# Fitting a nanobody to riboflavin kinase

This site on riboflavin kinase poses a problem of mixed chemistry. Greasy valine, phenylalanine and tryptophan side chains lie close to a histidine, acidic residues and several arginines. A binder has to cover the nonpolar surface without cutting polar groups off from water and leaving them unpaired.

The target sequence: MLSGSWPTHGEVGHHDYGDVRYLIWVVPYRGGVGVAEFMEFTGLVASGLGRAHVFMAQDHYQNQFKPLLGSGAWPGTLNIELDDSAHDAWQAIRIASGLPAESTNITCDAEMFRIDGFEREGRSFGGATAMLATLYVGDGLSESVAVLLPDLTRHKDVMELISSRFLREALGLTDGDSVRVVVS

The starting nanobody: QVQLVESGGGLVQAGGSLRLSCAASGFTEPIWLMWWYRQAPGKEREWVAAISISGGNTWYADSVKGRFTISRDNAKNTVYLQMNSLKPEDTAVYYCNVPVIGGGELVKEYWGQGTQVTVSA

A model of the two together, with the target as the first chain:
């Protein structure tokens, strides 16, 4: 049913928040000359563990998704296993989001939106970074989406997409289908 | 101990209406999301509608938008599905579903036994 997962626990103290490690690269940027006006990613639709639908349905997240998407988000993610060719651009997004990442010569200029975490009944729920994007399927189908990158993600080369629509239904997608995502 | 009890199904003429109910009881985990699914003969089970714990967010499959309305009773852990302008293709067993997060971050899903909806031409 749902293809997304969030790696975060809802309990304070069960995640090692104080042991966050970030790679700090020392290679200076070159004034944006090598920065593309958009970032393009290709990959294959994949299934996740199905946890995203429960976490995303919480009103605290939905209230923050609504300004981003124009309406609430379908409670789930579409997961894209990125092709090797997308690796460097994905590292740029991870760096810009404050996540551990390998060095890359690509600079991310995408506008980033903050999704704040919260606490509820003694459990802590993590935040995320979001970016607006377009998902393309084949030659004629596209859908406006957002890339969601949870602060505590355990994924390395998996892009999670959210939308007001159930993307598999809207675009006729199944696992293994090739897609293209353009982050703006 | 956990129970999901659907009711309100039946036989109705095309263009008619039915209201389904799903009462949830016995849950020890928080309920954040409740769903309606349906399964027509020879087809796979498909989602129909969902509602968040507060009732502030609702979602609908494209095939039912504008005809079906999901709602909940804040006091009773009960979810309703108002089905208007029914079509023969809405004929199915309708199931209530509640996913929860259990220990170890595992999702548990609870399903009711279903209620039959039959829409005659």

Residues are numbered sequentially along each chain, with no antibody numbering scheme, and CDR1 to CDR3 are the nanobody's binding loops. Every structure and effect here comes from comparing computed models of the complex, and none is measured. Each mutant is built on the working design, the best one so far, and judged against it.

## CDR1 and its CDR3 neighbors

Is the P30L mutant predicted to bind worse than the working design?

No, they are comparable. The binder's P30 only grazes target E121, whereas leucine rests against it. Binder I101 also gains contact with target R123, but binder E105 loses its salt bridge to target R51. These changes may cancel out, and proline stays.

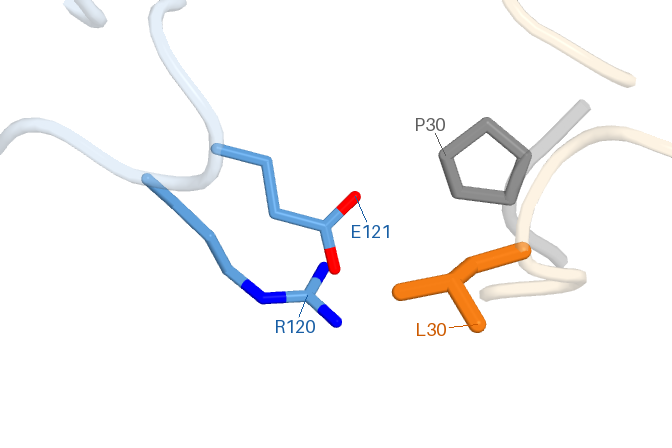
P30L beside target R120 and E121, with the old side chain gray, the new one orange and target residues blue. Only one of the repeated predictions is pictured each time, with dashes for its possible hydrogen bonds; the description keeps to bonds found in a majority of the models.

Would L33I help or hurt the modelled interaction?

It helps. Leucine in this CDR1 position touches target H53 and A57, while isoleucine touches A57 and P75. Branching closer to the backbone may suit this largely nonpolar patch, enough to outweigh a lost hydrogen bond from binder N57 to target D59. L33I joins the working design.

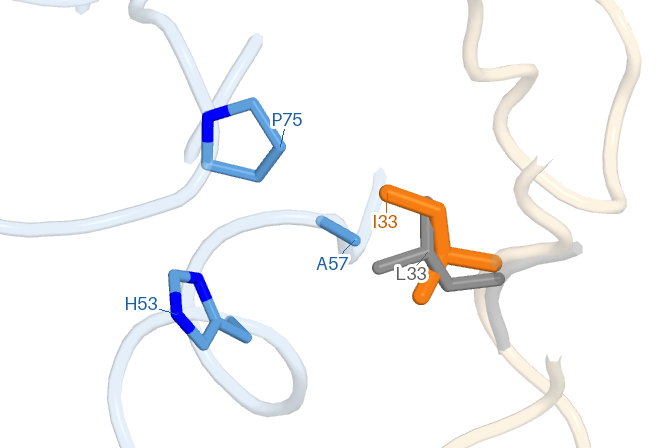
L33I with target H53, A57 and P75.

Do W32G and V107E together push the predicted affinity up or down?

Down, and sharply. The binder's W32 covers target V54, F55, Q58 and F125, and its V107 lies against target G50 and R51. The mutant cannot be placed reliably, so its contacts are unknown. Removing a large ring and swapping a greasy side chain for a charge could each be costly.

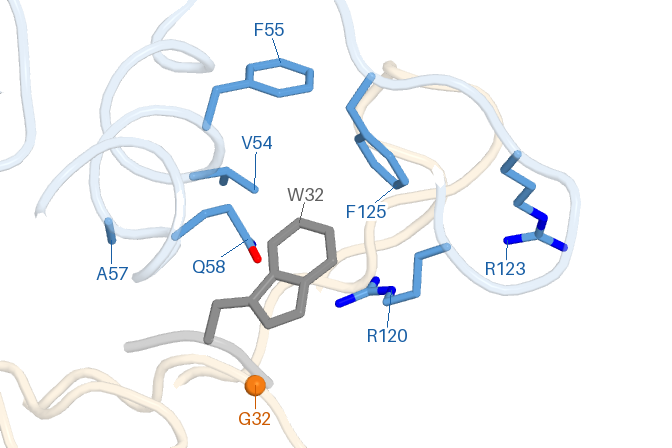
The site of W32G, with target residues including V54, F55, Q58 and F125.

Is the mutant with I33M and P99V expected to be a stronger or weaker binder?

Much weaker. Methionine keeps the contacts with target A57 and P75 and adds H53, while valine, like proline, touches target V54. Yet the binder shifts, parting its W32 from target F55 and its W59 from target A73 as other contacts form. The altered fit may be the cause, though neither mutation can be singled out.

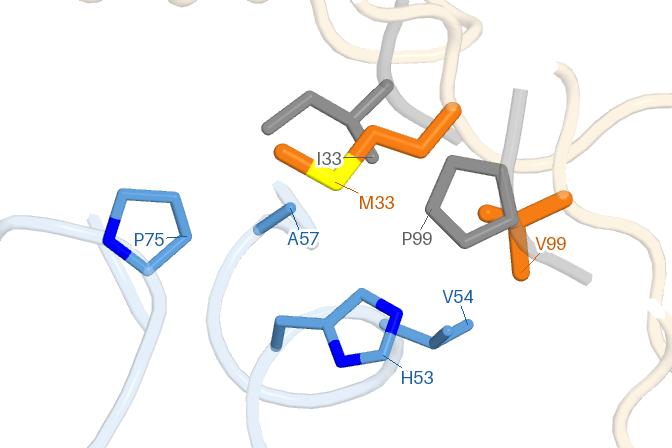
I33M and P99V with target H53, V54, A57 and P75.

## Around the target's H53 and A57

What do S52N and P99E do to the computed affinity?

They raise it. In CDR2, S52 hardly reaches the target, but asparagine lies against target A57 and hydrogen-bonds to both its backbone and D59. In CDR3, glutamate keeps proline's contact with target V54 and adds packing and a hydrogen bond with H53. Both give polar target groups a partner, so either may contribute, and both are kept.

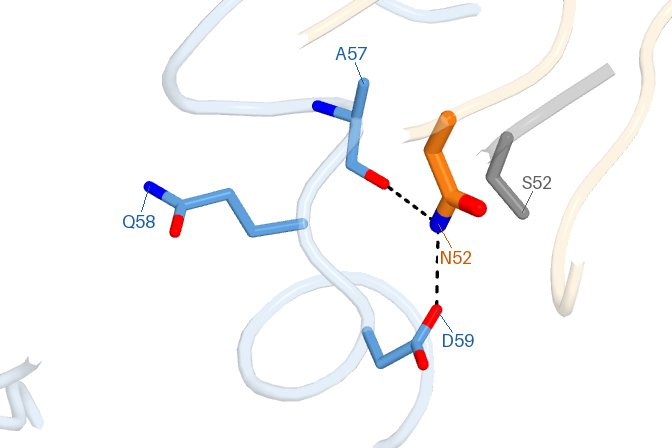
S52N with target A57, Q58 and D59.

Does W35R strengthen or weaken the modelled complex?

It weakens it greatly. The binder's W35, in CDR1, spans target H53, W74 and P75, whereas arginine merely brushes H53. A flexible, charged chain is probably a poor substitute for a broad ring against these cyclic side chains.

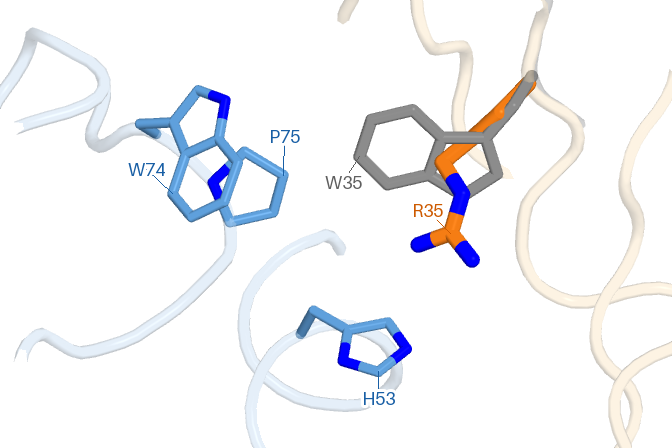
W35R with target H53, W74 and P75.

Is the mutant carrying E99Q and I101F a worse binder in the predictions?

Yes, it is worse. Glutamine still touches target H53 but loses the hydrogen bond to it and the contact with V54. At binder position 101, phenylalanine keeps isoleucine's packing on target V54, R123 and F125 and adds F55, but a backbone hydrogen bond to R123 disappears. The extra packing apparently does not repay the two lost bonds.

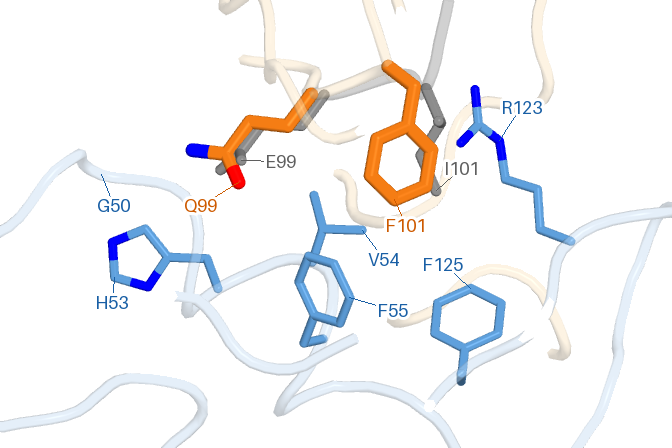
E99Q and I101F with target residues including H53, V54, F55, R123 and F125.

Would W35F be expected to help or hurt?

It hurts. Phenylalanine retains tryptophan's contact with target H53 but not those with W74 and P75. It costs less than arginine, which suggests that an aromatic ring is useful here and that tryptophan's greater reach matters too.

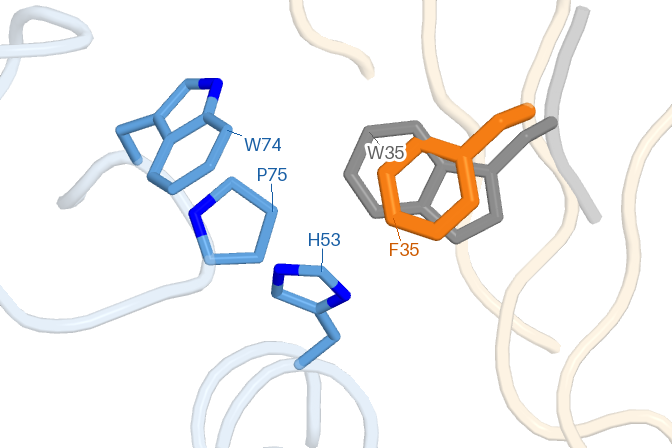
W35F with target H53, W74 and P75.

## The strand side, near the target's R120 and R123

Which way does W32R move the predicted affinity?

Far down. Tryptophan here contacts target V54, Q58, R120 and F125, and arginine keeps only V54. It forms a salt bridge with target E121 but also brings its positive charge near target R123. Lost packing and repulsion probably outweigh the new pairing.

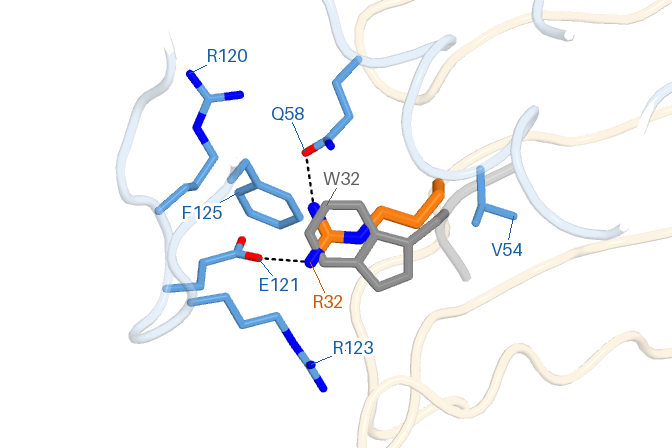
W32R with target V54, Q58, R120, E121, R123 and F125.

Do W32N and E105S make for a stronger or weaker binder in the model?

A weaker one. Of tryptophan's partners, asparagine again holds only target V54. In CDR3, E105 has a salt bridge with target R123, while serine just skims R123 and F55. Either loss could explain the decline.

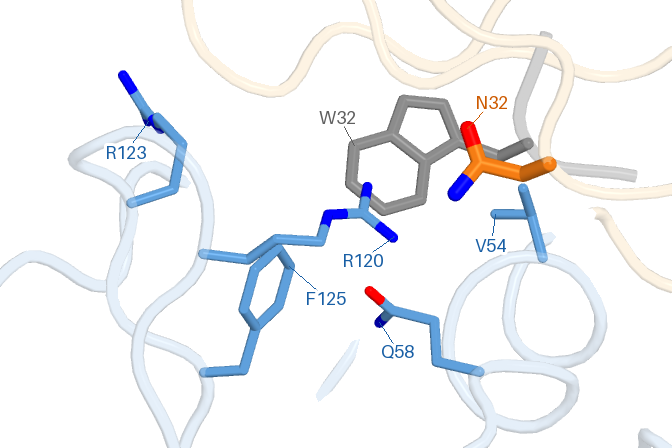
W32N with target V54, Q58, R120, R123 and F125.

What effect are I53Y and G102L predicted to have on affinity?

They reduce it. The binder's I53 only grazes target R120, and tyrosine finds no lasting contact. Neither does leucine, which gives up the backbone hydrogen bond from binder G102 to target R123. The added bulk seems to buy nothing while costing a polar link.

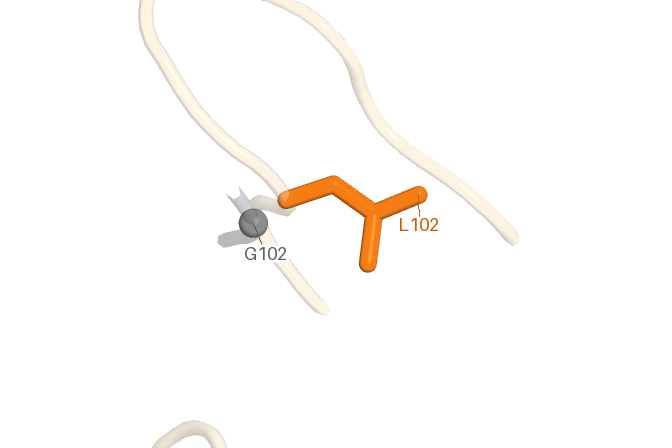
G102L, with no target residue near enough to be drawn.

## CDR2 and the target's D59 and R120

Do I53S and G56N strengthen or weaken the computed complex?

They strengthen it. Serine hydrogen-bonds to target R120, which isoleucine scarcely touched. Asparagine packs against target D59 and hydrogen-bonds to it, where glycine hardly reached. CDR1 also rearranges: binder I31 takes over target Q58 and R120 from W32, and binder P30 meets target E121. The new bonds plausibly drive the gain, and both mutations are carried forward.

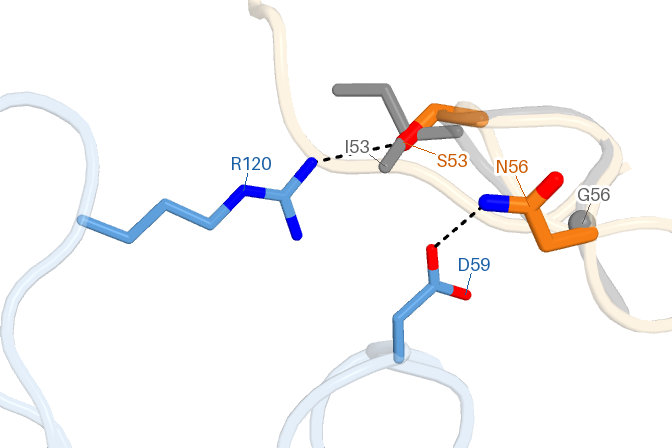
I53S and G56N with target D59 and R120.

Is S53G expected to bind worse than this new working design?

Yes. Without the serine hydroxyl, the bond to target R120 is gone, and glycine makes no stable contact. CDR1 reverts too, with binder W32 replacing I31 against target Q58 and R120. Serine thus seems to contribute more than small size.

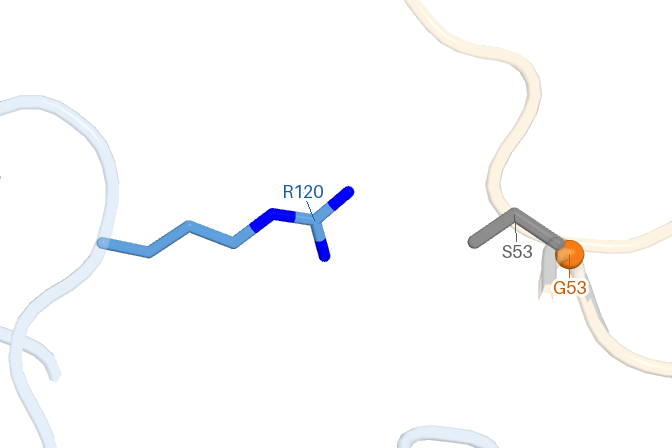
S53G with target R120.

Would N57R help or hurt the predicted binding?

It hurts. Arginine might seem a natural partner for target D59, but it loses asparagine's hydrogen bond to that residue and bonds to target N63 instead, while still touching Q62. Binder S53 also switches from target R120 to Q58. The longer chain probably overshoots D59.

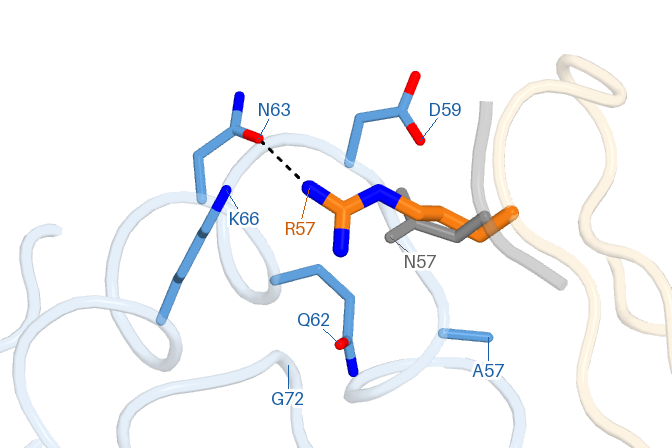
N57R with target residues including D59, Q62 and N63.

## Where CDR1 and CDR3 meet the target

Do I31T and G102R send the modelled affinity up or down?

Down. The binder's I31 packs against target Q58, R120 and F125, and its G102 makes the backbone bond to target R123. Neither replacement holds a consistent contact, so either loss may be responsible.

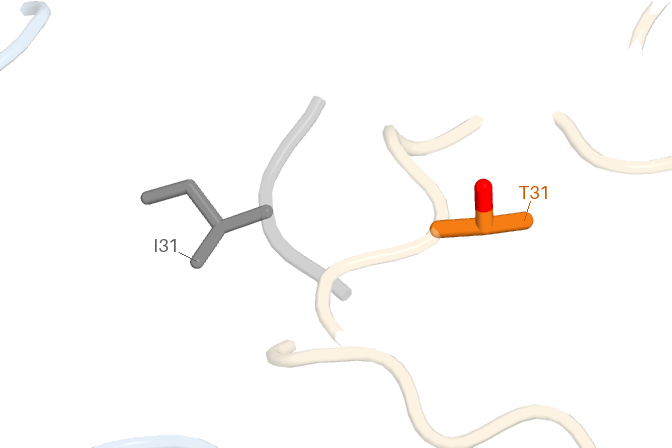
I31T, with the old binder laid onto the new pose and no target residue near enough to be drawn.

Is the mutant with W32I and I33V predicted to be stronger or weaker?

Weaker. By now binder W32 only brushes target V54, and isoleucine makes firmer contact there. But I33 has come to touch target H53, V54, A57 and P75, and valine, one carbon shorter, keeps only A57. Binder I31 also leaves target Q58 and R120. The net loss of packing is a likely cause.

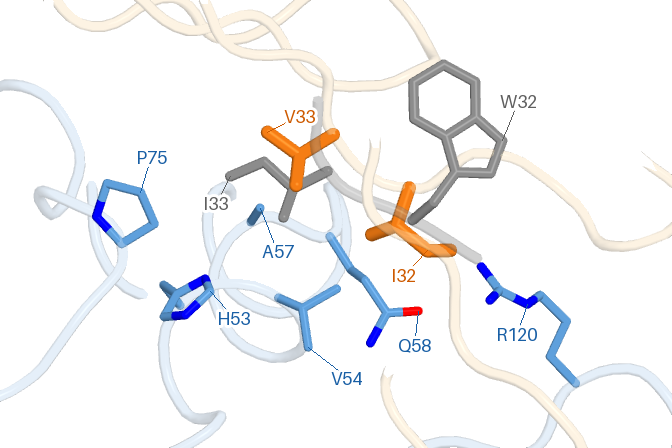
W32I and I33V with target H53, V54, A57, Q58, P75 and R120.

What does G102F do to the expected affinity?

It reduces it steeply. Glycine's backbone bond to target R123 gives way to a glancing touch, and binder S53 loses its bond to target R120. Leucine and arginine also lack the R123 bond, which suggests that the loop needs glycine's small size or backbone freedom here.

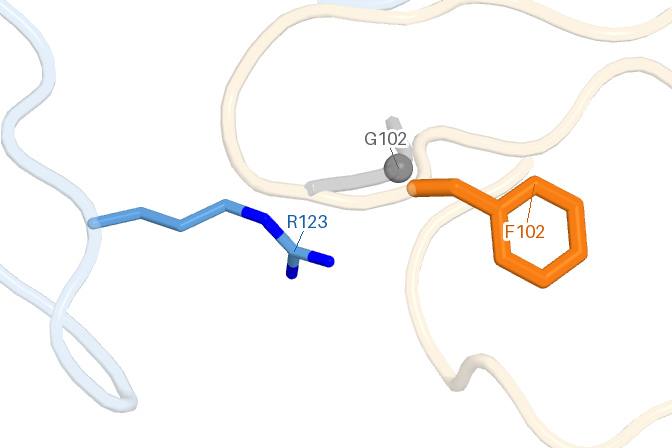
G102F with target R123.

Do I33P and S53G strengthen or weaken the predicted complex?

They weaken it severely. The mutations remove the isoleucine that lies against target H53, V54, A57 and P75, and the serine that bonds to target R120. No trustworthy pose emerges. S53G alone costs less, so proline probably adds to the damage, perhaps by distorting CDR1.

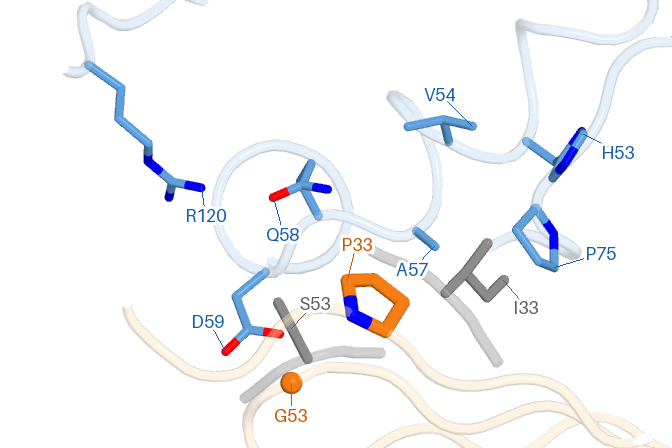
The sites of I33P and S53G, with target residues including H53, V54, A57, P75 and R120.

## What this target wants

The best design carries L33I, S52N, I53S, G56N and P99E. It is predicted to bind far better than the starting nanobody, with a confidently modelled interface.

Its sequence: QVQLVESGGGLVQAGGSLRLSCAASGFTEPIWIMWWYRQAPGKEREWVAAINSSGNNTWYADSVKGRFTISRDNAKNTVYLQMNSLKPEDTAVYYCNVEVIGGGELVKEYWGQGTQVTVSA

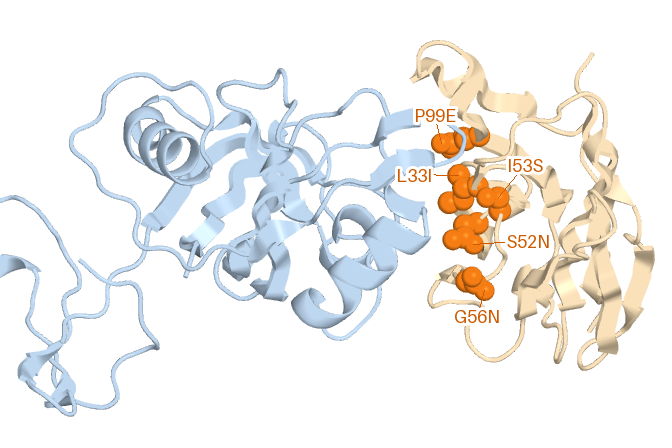
The whole final complex, with the target pale blue, the binder pale orange and side chains that differ from the start as orange spheres.

The predictions favor a nonpolar core, with binder I33 against target H53, V54, A57 and P75, and binder W35 across H53, W74 and P75. Binder W47 and W59, never varied, also cover target W74. Binder I31, I101 and V107 extend the packing toward target F55 and F125, though each was changed only alongside another mutation.

Around that core, the models prefer short polar side chains that reach a specific partner. Binder N52, S54, N56 and N57 all hydrogen-bond to target D59, and binder S53 bonds to target R120. In CDR3, E99 pairs with target H53, and G102 offers its backbone to target R123.

The predictions argue against a smaller ring at binder position 35, a bulky side chain at 102, and arginine at 32, 35 or 57. Every mutant that replaces W32 fares worse, even when that residue makes little direct contact. A new salt bridge or extra packing is no guarantee of better predicted binding when existing contacts are given up for it.